# Fitting an antibody to a charged surface of a HIT domain protein

A charged surface is difficult to bind, because groups that give up their surrounding water need well-placed partners in return. The site on this target, a bacterial HIT domain-containing protein, posed that problem with a run of acidic residues flanked by lysine and arginine. The binder was an antibody Fv. All structures and binding effects were computed, and none was measured.

Target sequence: MRYPCTFCQIVSGETKAEIVYEDDEVLVFRNRLDWVPVMLLVIPKQHVTQEELWRDMGRVGEIAVRMGQEHCPKGFRLVSNFGLEALQSQEHGHVHVLGGAFLGEYA

Starting design: VH: QVQLVQSGAEVKKPGSSVKVSCKASGGTFTRSSIHWVRQAPGQGLEWIGRIYTDSGYTNYNQKFKGRATITADKSTSTAYMELSSLRSEDTAVYYCARIQNKRGFIFVYWGQGTLVTVSS VL: QIQLTQSPSSLSASVGDRVTITCSASSSVSSVYWYQQKPGKAPKAWIYYTSRLQSGVPSRFSGSGSGTDYTLTISSLQPEDFATYYCQQGEGRTYTFGGGTKVEIK

The two are predicted to dock like this:
Amino acid sequence: MRYPCTFCQIVSGETKAEIVYEDDEVLVFRNRLDWVPVMLLVIPKQHVTQEELWRDMGRVGEIAVRMGQEHCPKGFRLVSNFGLEALQSQEHGHVHVLGGAFLGEYA
Amino acid sequence: QVQLVQSGAEVKKPGSSVKVSCKASGGTFTRSSIHWVRQAPGQGLEWIGRIYTDSGYTNYNQKFKGRATITADKSTSTAYMELSSLRSEDTAVYYCARIQNKRGFIFVYWGQGTLVTVSS
Amino acid sequence: QIQLTQSPSSLSASVGDRVTITCSASSSVSSVYWYQQKPGKAPKAWIYYTSRLQSGVPSRFSGSGSGTDYTLTISSLQPEDFATYYCQQGEGRTYTFGGGTKVEIK
Repeated sequence: MRYPCTFCQIVSGETKAEIVYEDDEVLVFRNRLDWVPVMLLVIPKQHVTQEELWRDMGRVGEIAVRMGQEHCPKGFRLVSNFGLEALQSQEHGHVHVLGGAFLGEYA
Repeated sequence: QVQLVQSGAEVKKPGSSVKVSCKASGGTFTRSSIHWVRQAPGQGLEWIGRIYTDSGYTNYNQKFKGRATITADKSTSTAYMELSSLRSEDTAVYYCARIQNKRGFIFVYWGQGTLVTVSS
Repeated sequence: QIQLTQSPSSLSASVGDRVTITCSASSSVSSVYWYQQKPGKAPKAWIYYTSRLQSGVPSRFSGSGSGTDYTLTISSLQPEDFATYYCQQGEGRTYTFGGGTKVEIK
């Protein structure tokens, strides 16, 4: 039994996704939800938790900002959800890049 | 296809430094990292570090921190690994290598290797 | 830093034998990668993501495992399989290799 993580399956190519950027360590793909014009997921290829990712963002942090700048020149929001009340659906660490429209105030 | 060509063999004295080059061709140098791996005679493989050529960001095996310096020159598509304060146990074949996307963390592309001999 | 321990360090076997090489990690990893290396040559990527064969690798090779314990198996050893095999992991920002297993043909 190996890891049943959807993001790991996207990294390996077992599950298809619209890839926007890829390097040795980072993968970026479009979110299936599209209620804002730009919804990207920036993930480490290594399977780590949200807490582990945020302890040391490294290359992931650099790429998340770059994706926001390239895809959302008028502004973007970087979001990571922690826990059920924040609607975390994946244990694999990730950062959402949101933009392409006026995002309004928090919550 | 990606091809990695390294500089030639070197003989060095203890306490000196060596700088090995790795010229990339047949691919996109600036969109990937270059890794350095060594192998002492009759011994296993040992990862030294890597550089992301687009930003110059590096990671090193802690064993080599302070002695290894990895750099890159985008204009010539060449990466360099410099090892200082050489000792006899640094005698090894030094390889540059690259990961193939979609294959996880496996080194698919290897240079031919550069023998560095450290002797008095 | 995750350490990888390969076993055995060397073995001798006859053509047609089933050969199994183990790779144990000091803590859990997501995948292990395998290399074949012949004398005087750079390592060749052999198995990626634990069980997927690199292009050109014969189907007699297989990989398996999870967590801390991984294996490479040759179902029917051939003379061209004489080589040293290394496992590797790349969790985090460092990469480590096992010590290698030298396979000799009797």

Residues were numbered sequentially along each chain.

## 1. Heavy-chain Lys102

Changing heavy-chain Lys102 to Gly was predicted to hurt binding severely. The CDR-H3 lysine had held target Glu22 through a salt bridge and a backbone hydrogen bond, whereas the variant could not be placed reliably. Lost charge or added loop flexibility may have been responsible.

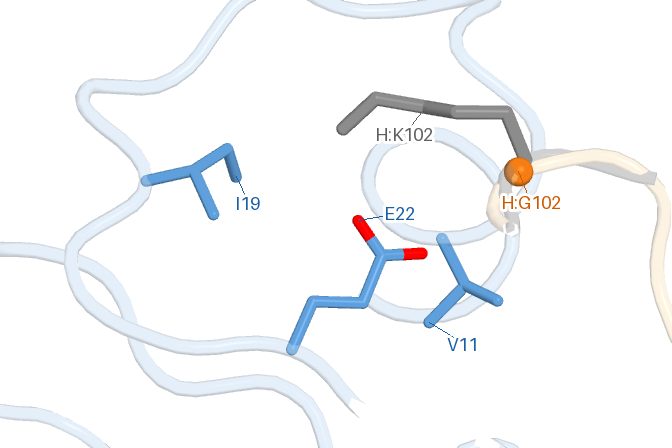
Heavy-chain Lys102 to Gly is overlaid on the earlier pose near target Val11, Ile19 and Glu22, with the old residue gray, the new orange and the target blue. These views use one predicted model apiece and draw its polar contacts as dashes; the text goes by what most predictions agree on, which may be fewer bonds.

## 2. Heavy-chain Ser33

With heavy-chain Ser33 to Ala, predicted binding persisted essentially unchanged, and serine was retained. Its hydrogen bond from CDR-H1 to target Asp24 became a marginal contact, suggesting that the hydroxyl contributed little.

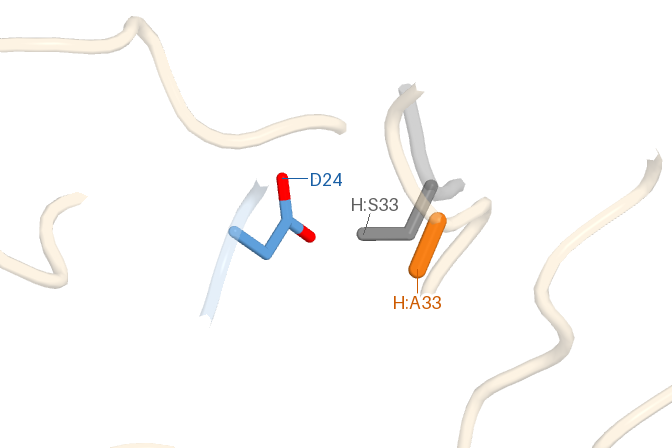
Heavy-chain Ser33 to Ala is shown beside target Asp24.

## 3. Light-chain Glu91

The substitution of light-chain Glu91 to Tyr loosened the modelled grip. The CDR-L3 glutamate had rested against target Gln46. Tyrosine gave no dependable binding geometry, perhaps because its ring was too bulky.

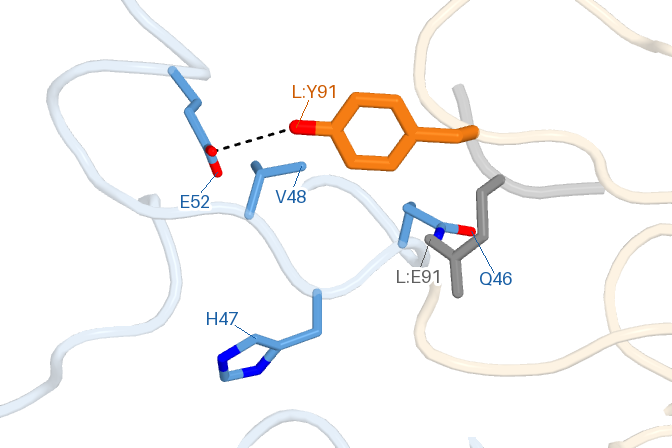
Light-chain Glu91 to Tyr is shown with target Gln46, His47, Val48 and Glu52.

## 4. Light-chain Ser30

Computed binding strength for light-chain Ser30 to Tyr was lower than for the best design so far. The CDR-L1 serine had grazed target His47, while tyrosine lay against both His47 and Arg2, and the binder shifted. Heavy-chain Ser33 gained contacts with target Glu25 and a backbone hydrogen bond to Asp24, but Asp24 lost its side-chain bonds from heavy-chain Ser33 and His35 and its packing with heavy-chain Tyr52. That disturbance plausibly outweighed the added contact.

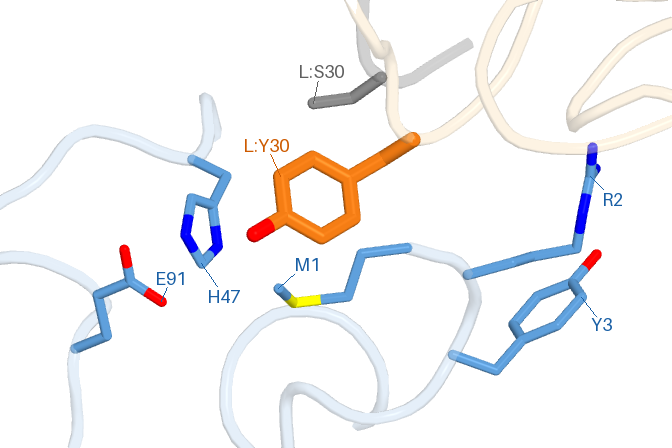
Light-chain Ser30 to Tyr is shown with target residues including Arg2 and His47.

## 5. Light-chain Gly92

Changing light-chain Gly92 to Glu was predicted to impair binding greatly. This CDR-L3 glycine had no persistent target contact, and the variant's placement was uncertain, so contacts did not explain the loss. The loop may have required glycine's backbone freedom.

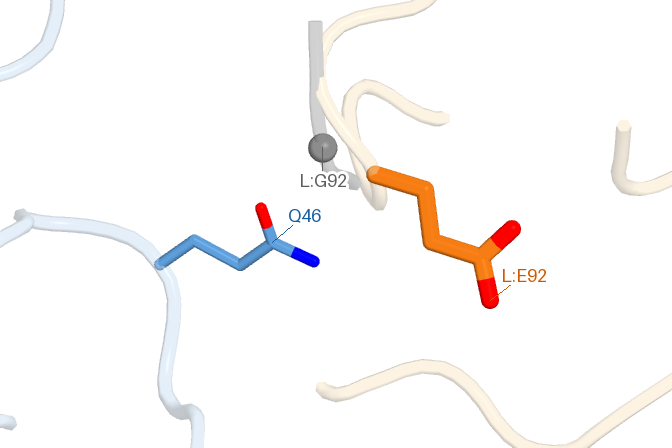
Light-chain Gly92 to Glu is overlaid on the earlier pose near target Gln46.

## 6. Heavy-chain Tyr52

For the heavy-chain Tyr52 to Arg variant, predicted binding deteriorated sharply. The CDR-H2 tyrosine had nestled against target Asp23, Asp24, Glu25 and Arg59 and hydrogen-bonded to Glu25. Arginine yielded no reliable complex. Although complementary to the acids, it lacked the ring and may have repelled Arg59.

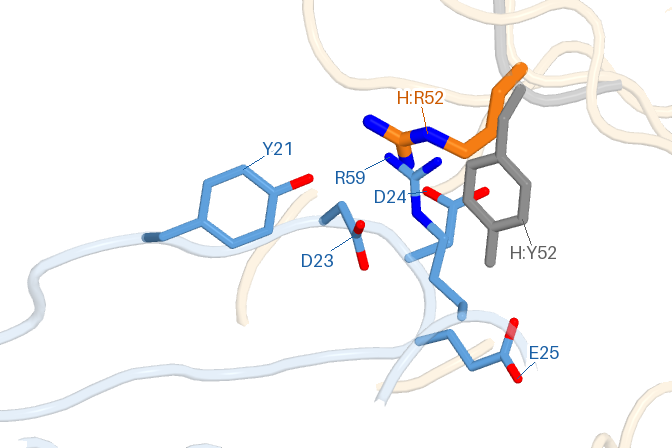
Heavy-chain Tyr52 to Arg is overlaid on the earlier pose near target Tyr21, Asp23, Asp24, Glu25 and Arg59.

## 7. Heavy-chain Tyr57

Altering heavy-chain Tyr57 to His greatly loosened the computed grip. This CDR-H2 tyrosine had only brushed target Gly58, and the variant could not be positioned confidently. So faint a contact did not account for the loss.

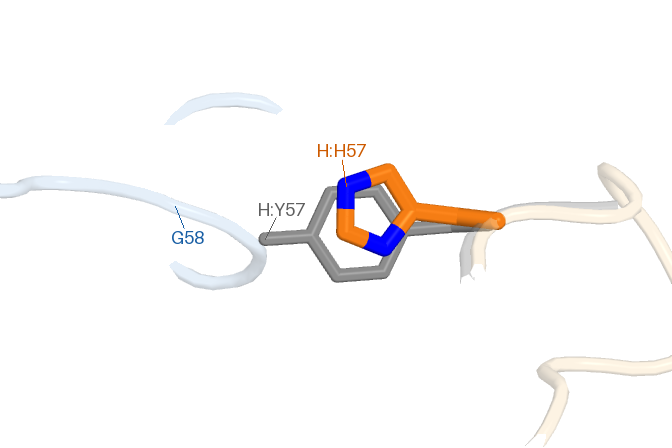
Heavy-chain Tyr57 to His is overlaid on the earlier pose near target Gly58.

## 8. Heavy-chain Tyr52

Predicted affinity for heavy-chain Tyr52 to Leu fell far below that of the best design so far, with no convincing bound arrangement. Leucine was hydrophobic, but presumably could not replace the flat ring or its hydroxyl's bond to target Glu25.

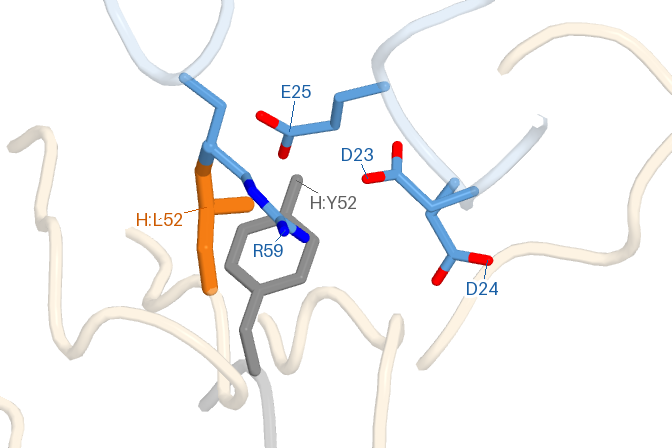
Heavy-chain Tyr52 to Leu is shown with target Asp23, Asp24, Glu25 and Arg59.

## 9. Heavy-chain Tyr52

Changing heavy-chain Tyr52 to Asp was predicted to damage binding badly, and left the complex poorly defined. Aspartate removed the aromatic surface and probably added repulsion from the target's acidic loop.

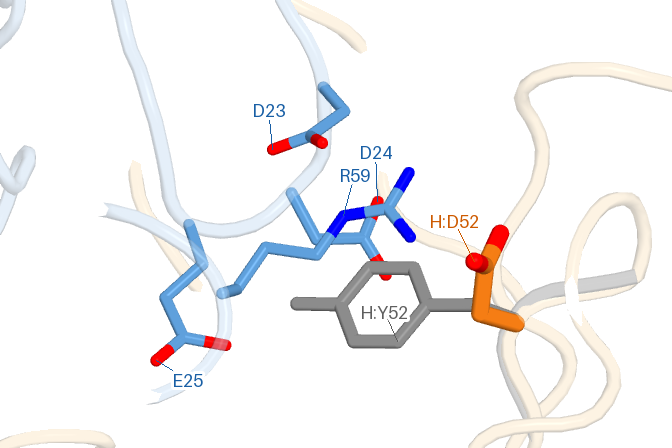
Heavy-chain Tyr52 to Asp is overlaid on the earlier pose near target Asp23, Asp24, Glu25 and Arg59.

## 10. Light-chain Tyr49

With light-chain Tyr49 to Leu, modelled binding deteriorated. The CDR-L2 tyrosine had leaned on target Ser12, and the variant had no trustworthy orientation. Leucine may have been too short to preserve that contact.

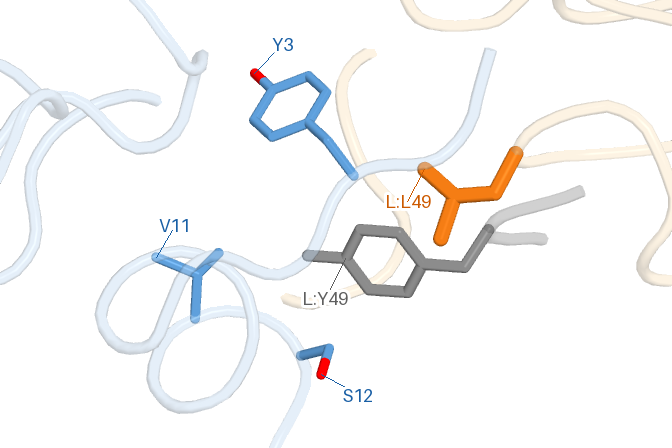
Light-chain Tyr49 to Leu is shown with target Tyr3, Val11 and Ser12.

## 11. Light-chain Glu91

The substitution of light-chain Glu91 to Gly tightened the predicted grip, and this variant replaced the starting design as the best design so far. Where glutamate had rested against target Gln46, glycine only skimmed Gln46 and Glu25. Given the result with tyrosine, reduced bulk plausibly helped, as might removing a negative charge near Glu25.

The heavy chain also adjusted. New hydrogen bonds joined its Ser33 backbone to target Asp24, its Tyr52 to the target Glu25 backbone, and its Asn101 to target Lys45. Meanwhile, heavy-chain His35 lost its bond to Asp24, and target Glu22 lost its packing with heavy-chain Asn101 and its salt bridge with heavy-chain Lys102.

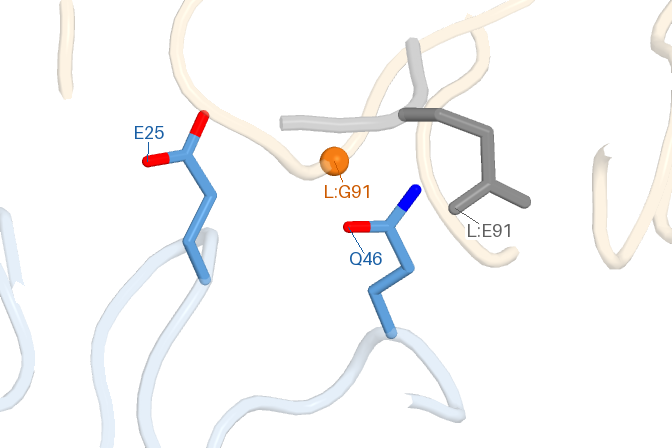
Light-chain Glu91 to Gly is shown near target Glu25 and Gln46, with the old binder overlaid on the new pose.

## 12. Light-chain Ser30

Computed binding strength for light-chain Ser30 to Gly was about level with the best design so far, and serine stayed. Its glancing contacts with target Gln46 and His47 disappeared in the variant, suggesting that they were dispensable.

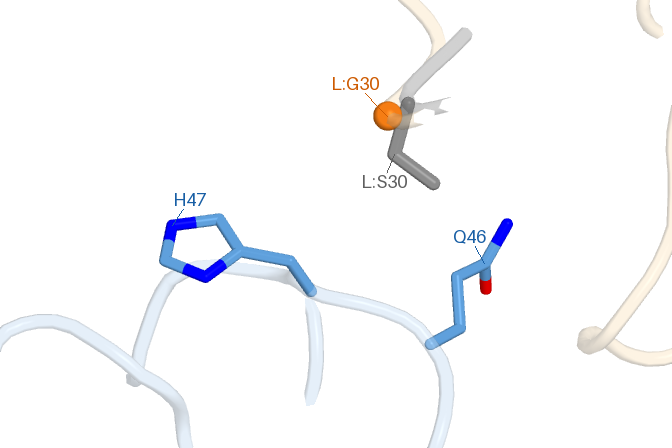
Light-chain Ser30 to Gly is shown with target Gln46 and His47.

## 13. Heavy-chain Asn101

Changing heavy-chain Asn101 to Lys was predicted to be roughly neutral for binding and was not adopted. This CDR-H3 position exchanged hydrogen bonds to target Glu22 and Lys45 for packing against Asp23 and a salt bridge with Asp24, apparently an even trade.

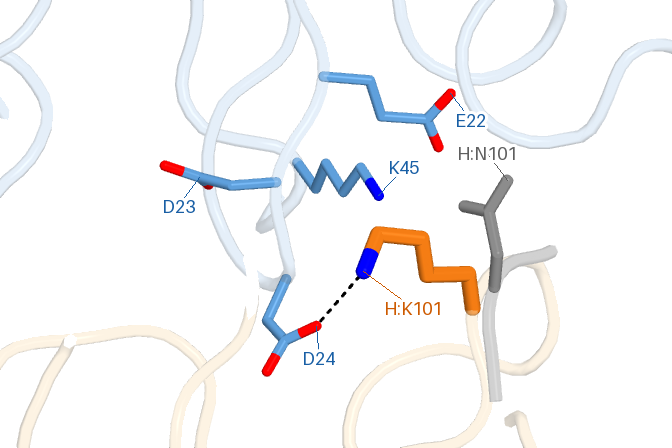
Heavy-chain Asn101 to Lys is shown with target Glu22, Asp23, Asp24 and Lys45.

## 14. Light-chain Arg93

For the light-chain Arg93 to Ser variant, predicted binding improved, and the substitution was carried forward. A salt bridge from CDR-L3 to target Asp56 became a hydrogen bond. Serine may have satisfied the same carboxylate without the cost of ordering and desolvating a long, charged side chain.

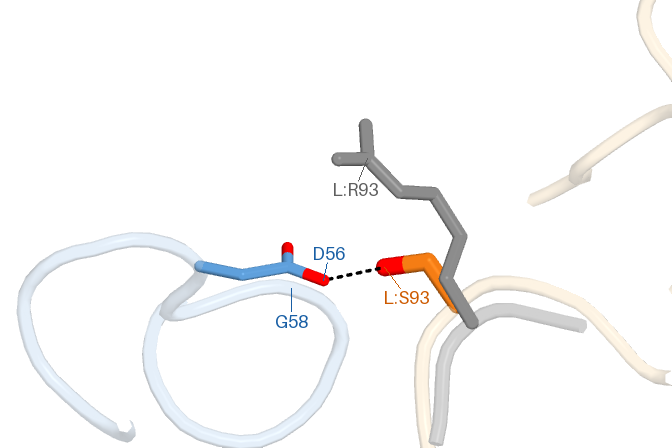
Light-chain Arg93 to Ser is shown with target Asp56 and Gly58.

## 15. Light-chain Gly90

Altering light-chain Gly90 to Ala loosened the modelled grip drastically. Its backbone hydrogen bond to target Gln46 survived, but heavy-chain Tyr57 lost one to the target Arg59 backbone. The added methyl may have strained CDR-L3, although the contacts explained so large an effect poorly.

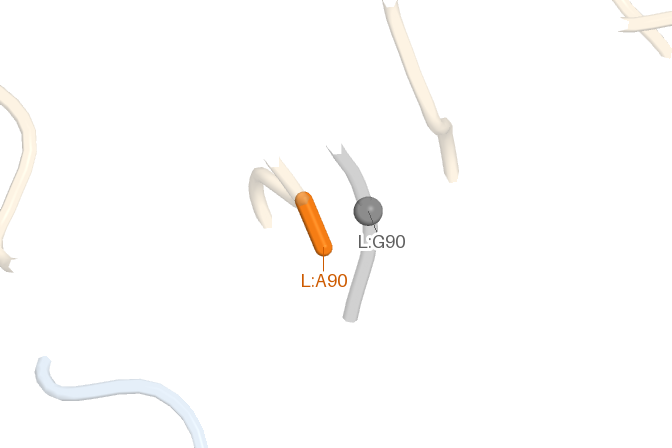
Light-chain Gly90 to Ala is shown with no target residue near enough to draw.

## 16. Heavy-chain Tyr52

Predicted affinity for heavy-chain Tyr52 to Asn was far lower than for the best design so far, and no credible complex emerged. By this round, tyrosine bonded to both the backbone and side chain of target Glu25. Asparagine could donate hydrogen bonds but probably lacked the necessary reach and surface.

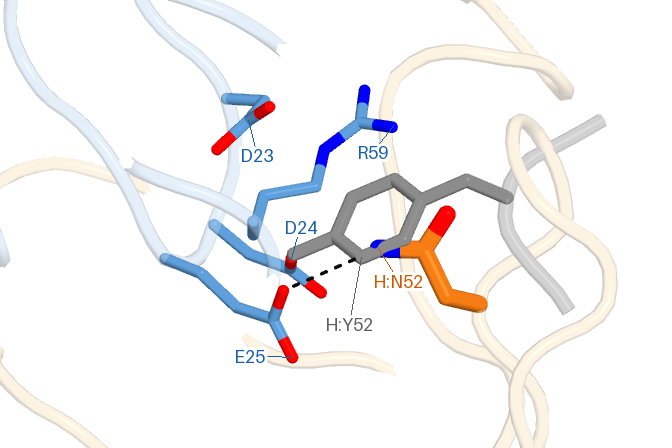
Heavy-chain Tyr52 to Asn is shown with target Asp23, Asp24, Glu25 and Arg59.

## 17. Heavy-chain Ser33

Changing heavy-chain Ser33 to His was predicted to weaken binding greatly. Serine had engaged target Asp24 through its backbone and hydroxyl, whereas the variant's binding mode was unresolved. Since alanine had been tolerated earlier, crowding was a likelier cause than loss of the hydroxyl.

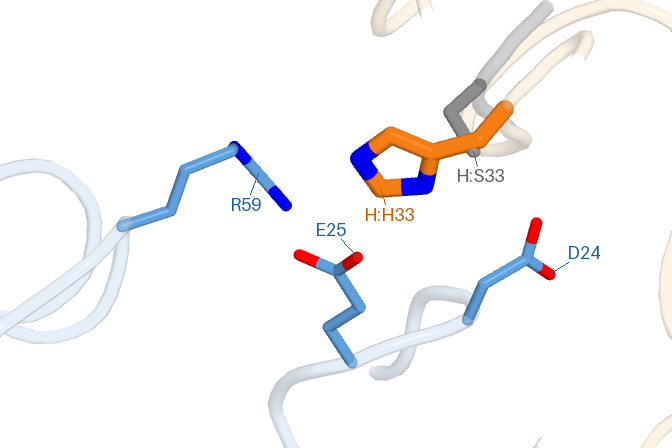
Heavy-chain Ser33 to His is shown with target Asp24, Glu25 and Arg59.

## The resulting design and the preferences of the site

The best design overall combined light-chain Glu91 to Gly with light-chain Arg93 to Ser. Its predicted binding was far better than that of the starting design, although its interface was modelled with only moderate confidence.

Final design: VH: QVQLVQSGAEVKKPGSSVKVSCKASGGTFTRSSIHWVRQAPGQGLEWIGRIYTDSGYTNYNQKFKGRATITADKSTSTAYMELSSLRSEDTAVYYCARIQNKRGFIFVYWGQGTLVTVSS VL: QIQLTQSPSSLSASVGDRVTITCSASSSVSSVYWYQQKPGKAPKAWIYYTSRLQSGVPSRFSGSGSGTDYTLTISSLQPEDFATYYCQQGGGSTYTFGGGTKVEIK

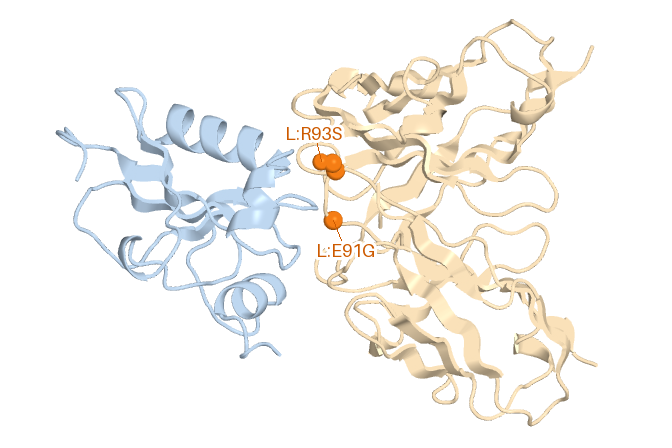
The final complex is shown with the target pale blue, the binder pale orange and the substituted residues as orange spheres.

The predictions favored an interface built around heavy-chain Tyr52, whose ring and hydroxyl met the target's acidic loop in a way that no tested replacement matched. They also favored keeping heavy-chain Tyr57, which finally lay against target Gly58, Arg59 and Glu62, and heavy-chain Lys102, which finally bonded to the target Val11 backbone. Heavy-chain Arg50 paired with target Glu25, heavy-chain Asp54 with target Arg59 and Arg66, and heavy-chain Phe105 covered target Glu25, Lys45 and Gln46, though these binder positions were never varied.

Around that core, the predictions favored small residues: serine or alanine at heavy-chain 33, glycine at light-chain 90 through 92, serine at light-chain 93, and serine or glycine at light-chain 30. They disfavored adding bulk at these positions or trading light-chain Tyr49 for leucine, and gave no support to adding positive charge merely because the site was acidic.